The target is an actinomycete protein containing a colicin D immunity protein domain: MSVLERYRSLLCEEYGEELTTRIFDDPAFLNFVAEMHELEGGELDGVACEVAFHLVEHLDDNPGDSANDAYAELRRRLHPRGSA

The starting binder is a nanobody of 112 residues: EVQLVESGGGLVQAGGSLRLSCVASGITIEDENMAWYRQPPGNERDWVATIRKRRTLYADSVKGRFTVSRDNAKNTLYLQMNSLEPEDTATYYCWDFYDQIWGQGTLVTVSS

Predicted structure:
Amino acid sequence: MSVLERYRSLLCEEYGEELTTRIFDDPAFLNFVAEMHELEGGELDGVACEVAFHLVEHLDDNPGDSANDAYAELRRRLHPRGSA
Amino acid sequence: EVQLVESGGGLVQAGGSLRLSCVASGITIEDENMAWYRQPPGNERDWVATIRKRRTLYADSVKGRFTVSRDNAKNTLYLQMNSLEPEDTATYYCWDFYDQIWGQGTLVTVSS
């Protein structure tokens, strides 16, 4: 089982399937992970896990937010100067 | 300025244990999303473990053998490595997710 698949299972157990699925099945999720991997380097599955963890936790803490709100918040944190 | 400094690496025999430290300055590590990565010689950096406020996740290759913890009073992240194998040989880095800061790394060599 890949690290990402293990993360999905753990996040489902901790935060519930609905929140977890909202991130993992969002087509924008993998594109955002790829963006992060290009900028940060490192192992792709590890980057994906850290991003997924952050996004699902964000939705749990902010029940009115959408997945797009979570992406925007994380992008701002990770690229304060960095879109260039 | 945010800095992370790893230490505790060295040469150890297979089956042995080692504890790595990552001392942070310029940030408070309490509740930060932090991680350990490792880079085996000649290979890409590989994820080891991530710690958040209430949860820690581990790569399958280290689960049950490695434990991440933090000491907020010392502003230090730890990686306890038990049952070490030659495949664990790598430079180990701590990483602060939100500030995108890496430490300089500490080398762990596991000999058979």

The site is mostly helical. It takes in the target's Val3 to Tyr15, a stretch from Met36 to Asp61 that includes Glu50, Phe53 and His54, and Leu74 and Arg77, which lead into a loop bearing Leu78, His79 and Arg81.

All structures here are predictions, and the binding outcomes are computed from their interfaces rather than measured. Numbering runs sequentially along each chain, not by an antibody scheme. Every swap is made in the binder, and each variant is compared with the reference, the best design so far.

I'd welcome your opinion: do arginine in place of Leu57 and glutamate in place of Tyr98 push predicted affinity up or down? Down. These swaps put charges into CDR2 and CDR3, but neither the starting design nor the variant can be placed reliably on the target, so contacts offer no explanation.

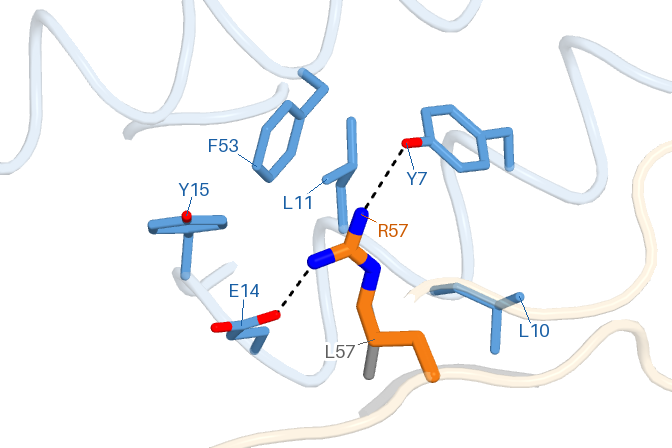
Arginine in place of Leu57 near target Leu10, Glu14 and Phe53, with the old binder laid onto the new pose, the old side chain gray, the new orange and target residues blue. These views use one predicted model apiece and draw its polar contacts as dashes; a bond that most other predictions lack is treated as absent in the text.

Is the variant with valine in place of Phe97 and proline in place of Tyr98 a stronger binder? No, it is predicted to be weaker. CDR3 gives up both aromatic rings, and the pose remains too uncertain to say why that matters.

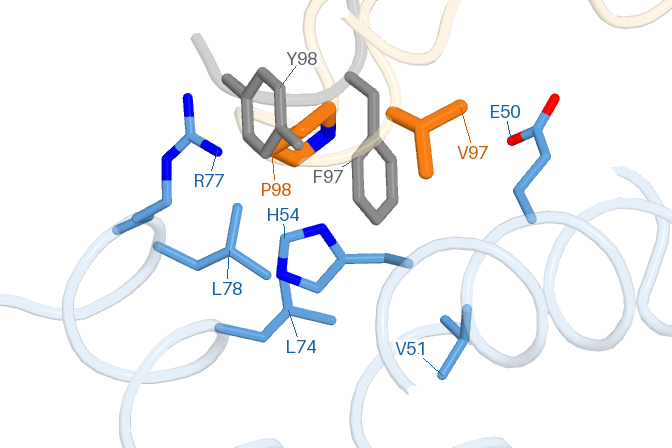
Valine in place of Phe97 and proline in place of Tyr98, with target Glu50, Val51 and His54.

Would you expect histidine in place of Arg52 and leucine in place of Phe97 to loosen the binder's hold? No, the predicted hold tightens, and a credible pose emerges. In CDR2, His52 rests against target Phe53 and His54 and hydrogen-bonds to Glu57. Leu97 meets target Glu50 and Val51. Both new side chains are smaller and may fit the helix better. The pair enters the reference.

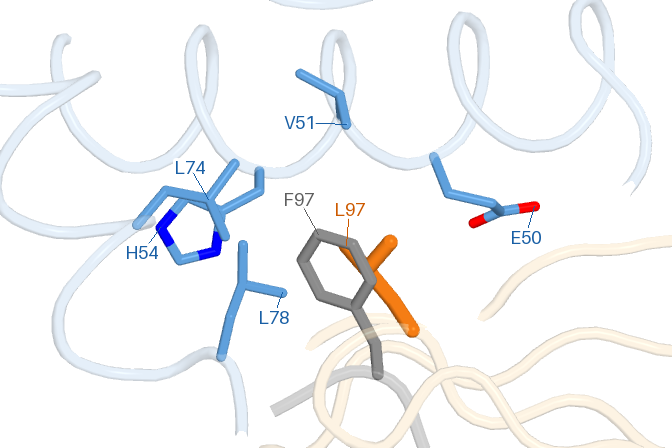
Leucine in place of Phe97, with target Glu50, Val51 and Leu74.

Are valine in place of Leu97 and proline in place of Asp99 harmful or helpful to the complex? Harmful, the prediction says, and the pose becomes uncertain again. Leu97 had reached target Glu50 and Val51, while Asp99 hydrogen-bonded to target His79. Valine may be too short, or proline may constrain CDR3 awkwardly.

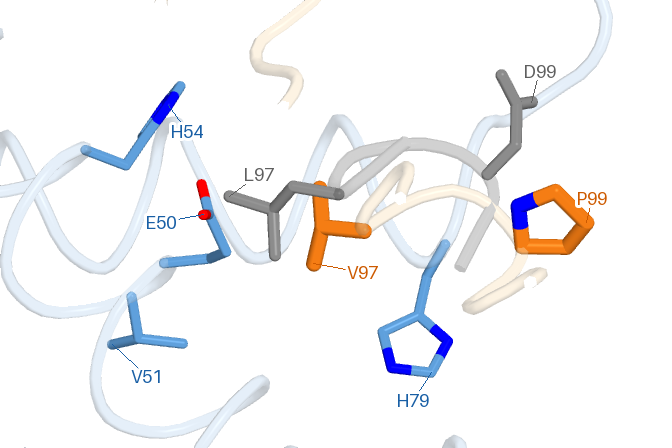
Valine in place of Leu97 and proline in place of Asp99, with target Glu50, Val51 and His79.

Briefly: tyrosine in place of Ala35, and binding? Predicted binding is greatly impaired. Ala35, in CDR1, only grazes target Glu50, and with tyrosine no dependable pose remains. There is probably too little room for the ring.

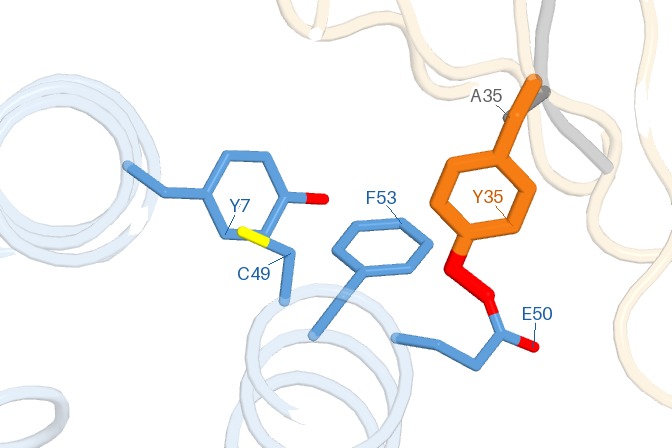
Tyrosine in place of Ala35, with target Cys49, Glu50 and Phe53.

Is the variant with proline in place of Thr50 predicted to be the better binder? Yes, better. This CDR2 position trades a hydrogen bond to target Tyr7 for nonpolar contact with it, and still touches target Phe53. The binder's Trp47 also gains contact with target Arg6 and a hydrogen bond to the Val3 backbone. Proline's compact ring seems to suit this aromatic patch, and it joins the reference.

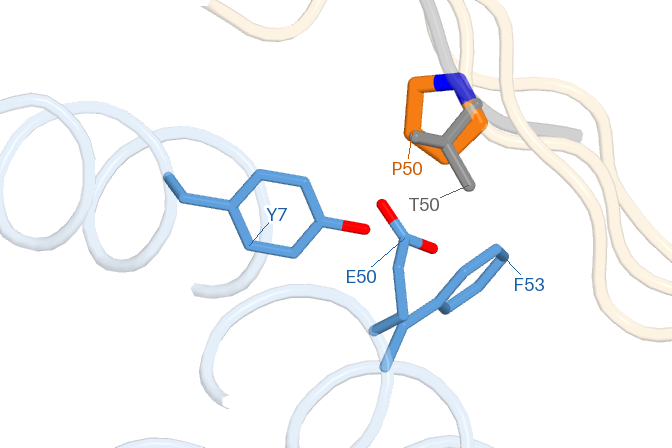
Proline in place of Thr50, with target Tyr7 and Phe53.

Which way do leucine in place of Asn33 and arginine in place of Gln100 push predicted affinity? Up, by a wide margin. In CDR1, Leu33 sits snugly against target Glu50, Phe53 and His54, which asparagine only brushed. In CDR3, Arg100 keeps glutamine's contacts with target Met36 and Glu40, adds a salt bridge to Glu40, and reaches the target's loop, hydrogen-bonding to His79 and Arg81. Either swap could drive the gain, and both are kept.

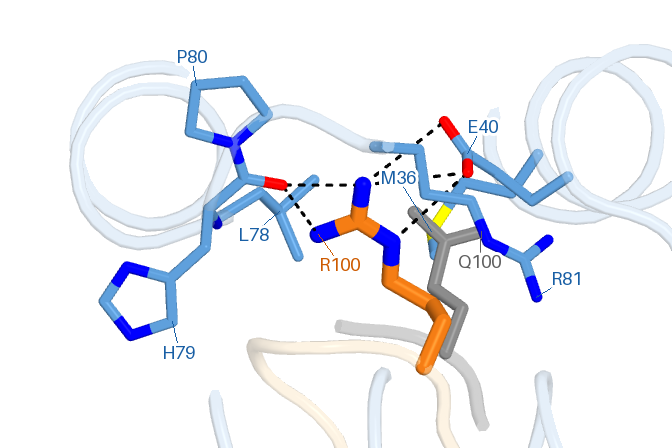
Arginine in place of Gln100, with target Glu40, Leu78, His79 and Arg81.

Do arginine in place of Lys53, alanine in place of Asp99 and leucine in place of Arg100 make a stronger binder? Yes, stronger in the prediction. Position 53 loses its salt bridge to target Asp61, and Ala99 only skims target His79. Leu100 gives up arginine's polar bonds but lies against target Leu39, Glu40 and Leu78, and no longer puts a positive charge beside target Arg81. The binder's Ile27 and Glu32 also settle against target His79. Nonpolar contact and reduced repulsion may outweigh the lost bonds. All three swaps carry forward.

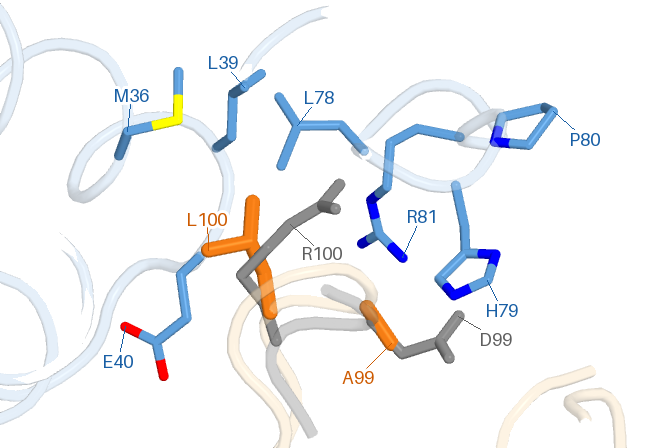
Leucine in place of Arg100 and alanine in place of Asp99, with target Leu39, Glu40, Leu78 and His79.

Would you expect glutamate in place of Arg53 and serine in place of Tyr98 to loosen the hold? Yes, the modelled hold loosens sharply. Glu53 turns a like-charge encounter with target Arg77 into a salt bridge. Serine, however, loses tyrosine's contact and hydrogen bond with target His54, and the binder's Ile27 and Glu32 leave target His79. The new bridge apparently cannot make up for this.

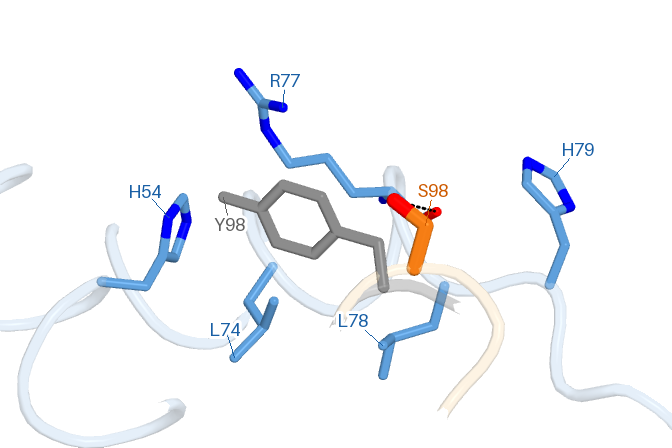
Serine in place of Tyr98, with target His54, Arg77 and His79.

Do histidine in place of Ala35 and tyrosine in place of Leu57 harm or help the complex? They are predicted to harm it greatly. His35 adds a hydrogen bond to target Glu50. Tyr57 keeps leucine's contacts with target Leu10, Glu14 and Phe53 and bonds to Tyr15. Yet the binder's Leu33 comes away from target Glu50 and Phe53, suggesting that the added bulk disturbs the fit.

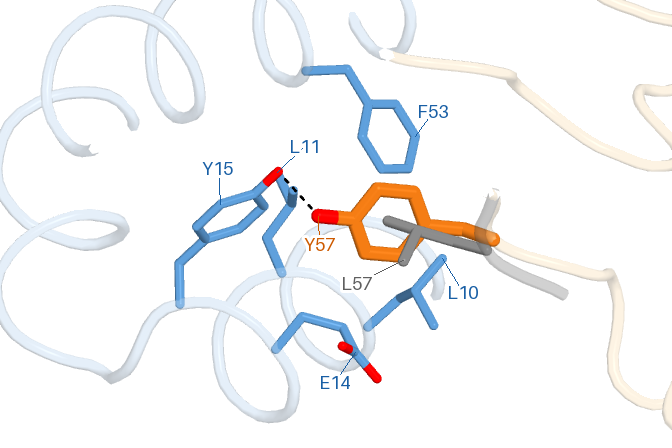
Tyrosine in place of Leu57, with target Leu10, Glu14, Tyr15 and Phe53.

In short, what do lysine in place of Arg55 and histidine in place of Tyr98 do to binding? They severely impair it in the model. Arg55, in CDR2, bridges target Glu14 and Asp60 and hydrogen-bonds to Tyr15. Lysine, lacking arginine's broad, forked tip, keeps only the Glu14 bridge among those bonds. His98 loses tyrosine's bonds to target His54 and His79. Either loss could be responsible.

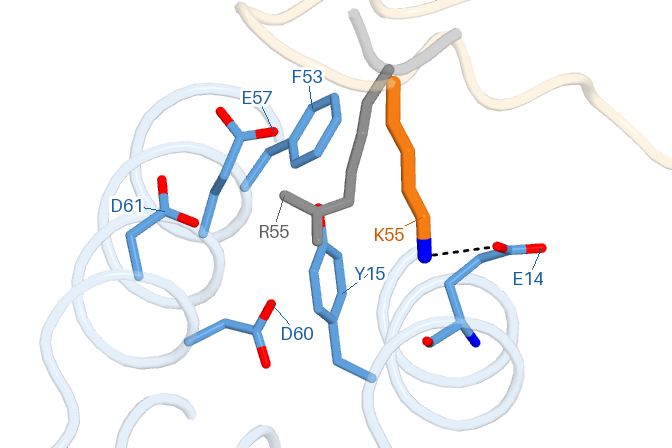
Lysine in place of Arg55, with target Glu14, Tyr15 and Asp60.

Is the variant with tryptophan in place of Ala35 and lysine in place of Arg55 predicted to bind better? No, worse. Trp35 extends beyond target Glu50 to Cys49 and Phe53, but the binder's Leu33 and Tyr37 lose their close fit against Glu50, which suggests crowding. Lys55 again misses the bonds to target Asp60 and Tyr15.

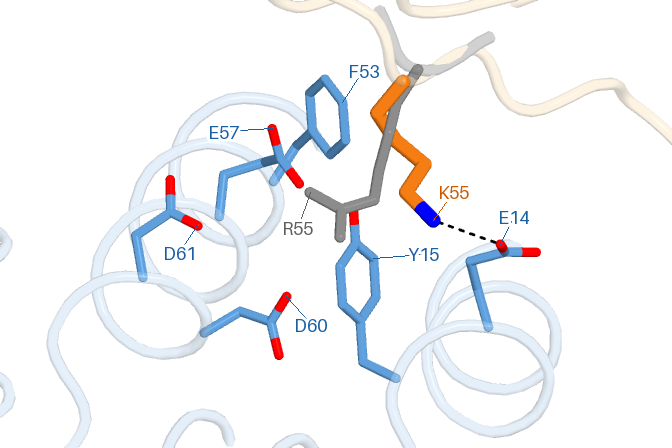
Lysine in place of Arg55, with target Glu14, Tyr15, Glu57 and Asp60.

What is your view: does proline in place of Tyr98 raise or lower predicted affinity? It lowers it steeply. Proline still touches target Arg77 and keeps the backbone hydrogen bond with His79, but loses the contact and bond with His54. The binder's Leu33 also slips off target Glu50 and Phe53. As the only swap here, it suggests that tyrosine's long, polar-tipped ring helps seat the interface.

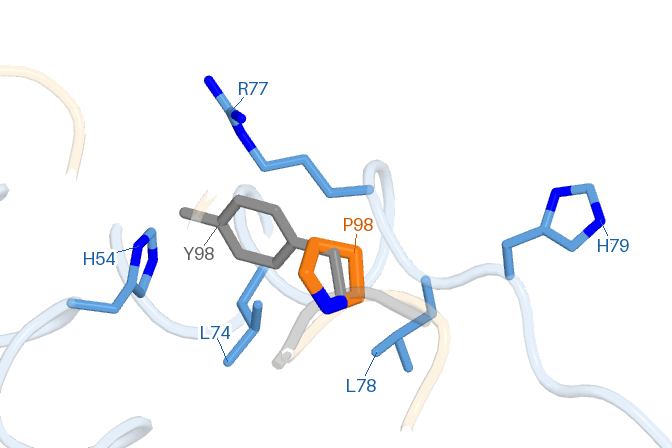
Proline in place of Tyr98, with target His54, Arg77 and His79.

Is the variant with isoleucine in place of Pro50 and tyrosine in place of Leu97 a stronger binder? No, it is predicted to be far weaker, and its placement is unreliable. Pro50 had nestled among target Tyr7, Leu10 and Phe53, and Leu97 against target Glu50 and Val51. Both replacements are larger and may overfill these spaces.

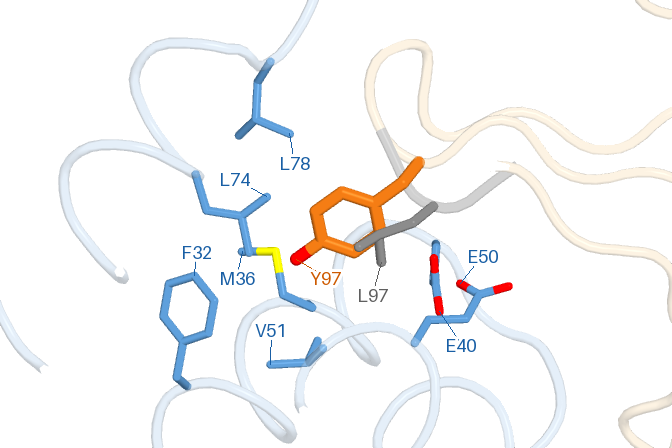
Tyrosine in place of Leu97, with target Met36, Glu50, Val51 and Leu74.

Should tyrosine in place of Leu33 and asparagine in place of Leu97 loosen the hold? Yes, the predicted hold is much looser. Tyr33 gains a hydrogen bond to target Glu57 but leaves Glu50 and Phe53. Polar Asn97 loses target Val51 and only grazes its other neighbours. The leucines' nonpolar fit is probably worth more than the new bond.

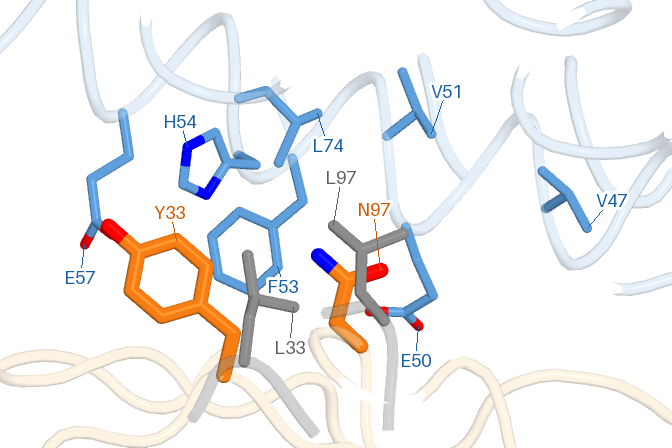
Asparagine in place of Leu97 and tyrosine in place of Leu33, with target Glu50, Val51, Phe53 and Glu57.

Are arginine in place of Leu33 and phenylalanine in place of Leu97 helpful or harmful? Very harmful, by the prediction. Arg33 bonds to target His54 and Glu57 but, like tyrosine, abandons Glu50 and Phe53. Phe97 reaches further, to target Met36 and Leu74, while the binder's Ala35 loses target Glu50. The new contacts seem to come at the expense of a close central fit.

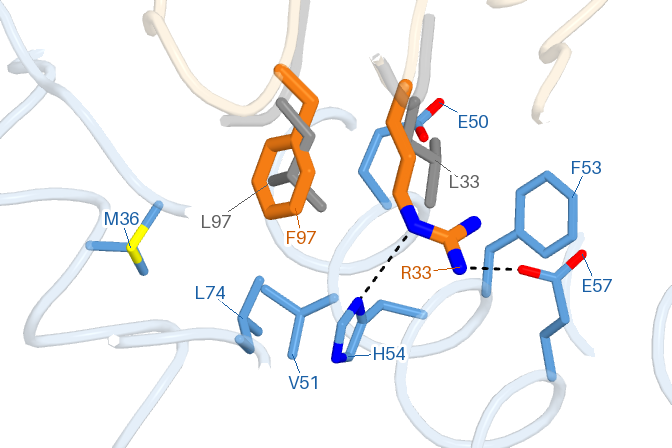
Phenylalanine in place of Leu97 and arginine in place of Leu33, with target Met36, Glu50, His54 and Glu57.

Briefly: tyrosine in place of His52, and binding? Essentially no predicted effect. Either ring lies against target Phe53 and Glu57, and the hydrogen bond moves from target Glu57 to Arg77, apparently an even trade. The reference keeps histidine.

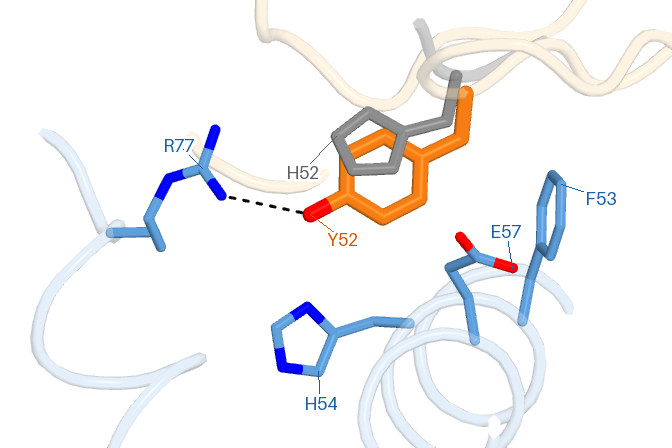
Tyrosine in place of His52, with target Phe53, Glu57 and Arg77.

Do arginine in place of His52 and leucine in place of Tyr98 give a better predicted binder? No, a far worse one. Arg52 exchanges the hydrogen bond to target Glu57 for bonds to Glu50, including a salt bridge. Leu98 keeps target Arg77 and His79 but loses His54. That loss echoes the lone proline swap at 98, though arginine may contribute too.

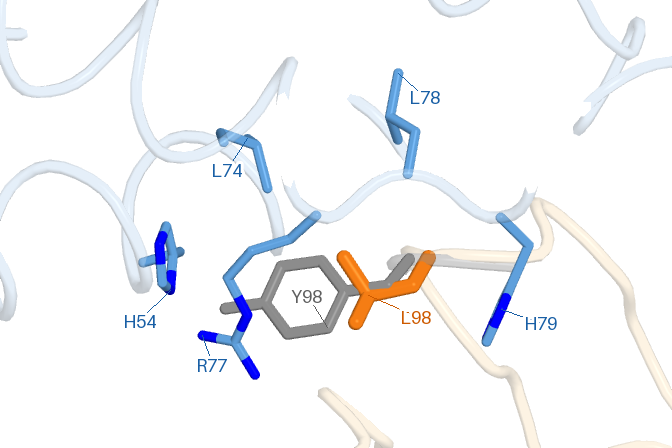
Leucine in place of Tyr98, with target His54, Arg77 and His79.

Would you say alanine in place of Pro50 moves predicted affinity up or down? Down. Alanine touches target Phe53 but falls short of Tyr7 and Leu10. The binder's Trp47 also loses the contacts with target Val3 and Arg6 that arrived with proline, so the ring probably both fills this patch and helps position Trp47.

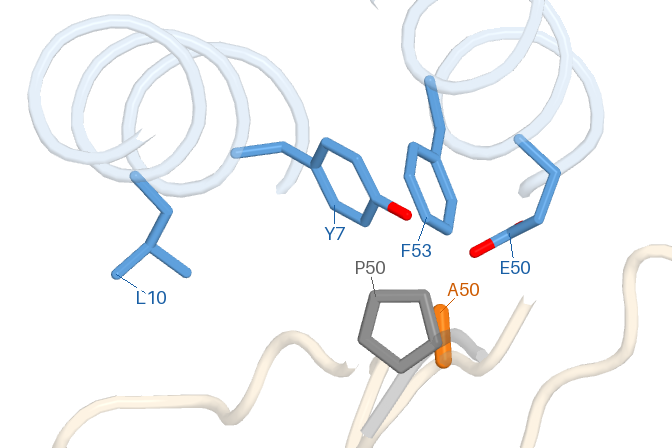
Alanine in place of Pro50, with target Tyr7, Leu10 and Phe53.

The best design overall carries Leu33, Pro50, His52, Arg53, Leu97, Ala99 and Leu100. It has a confidently modelled interface and is predicted to bind far better than the start: EVQLVESGGGLVQAGGSLRLSCVASGITIEDELMAWYRQPPGNERDWVAPIHRRRTLYADSVKGRFTVSRDNAKNTLYLQMNSLEPEDTATYYCWDLYALIWGQGTLVTVSS

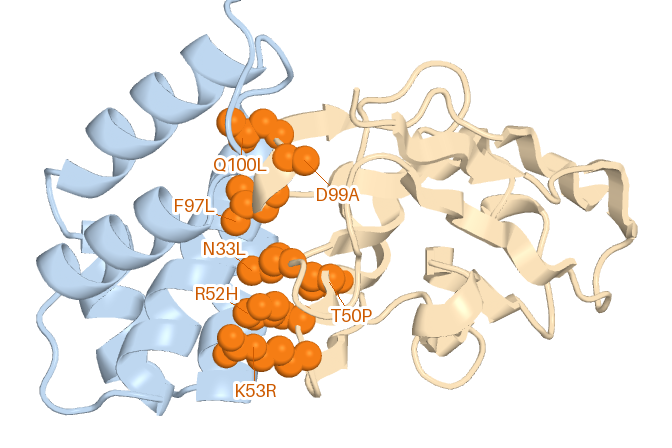
The whole final complex, with the target pale blue, the binder pale orange and the side chains that differ from the start as orange spheres.

What does this target want from a binder? The predictions favor compact nonpolar side chains around the target's Glu50, Val51, Phe53 and His54: leucines at binder positions 33 and 97, alanine at 35, and proline at 50, which also meets target Tyr7 and Leu10. The binder's framework supports them, with Tyr37 hydrogen-bonding to target Glu50, as does Trp95 of CDR3, and Trp47 covering target Arg6, Tyr7 and Leu10.

Around that centre, the predictions favor tyrosine at binder position 98, linking target His54, Arg77 and His79, and either histidine or tyrosine at 52. Arginine at 55 suits target Glu14 and Asp60, while leucines at 57 and 100 suit the patches at target Leu10 and Leu39, though these three were only changed alongside other positions.

The predictions argue against bulk at binder position 35, shrinking Pro50 and replacing Tyr98. They also discourage adding a salt bridge or hydrogen bond when the variant gives up close contact with the target's central helix to get it.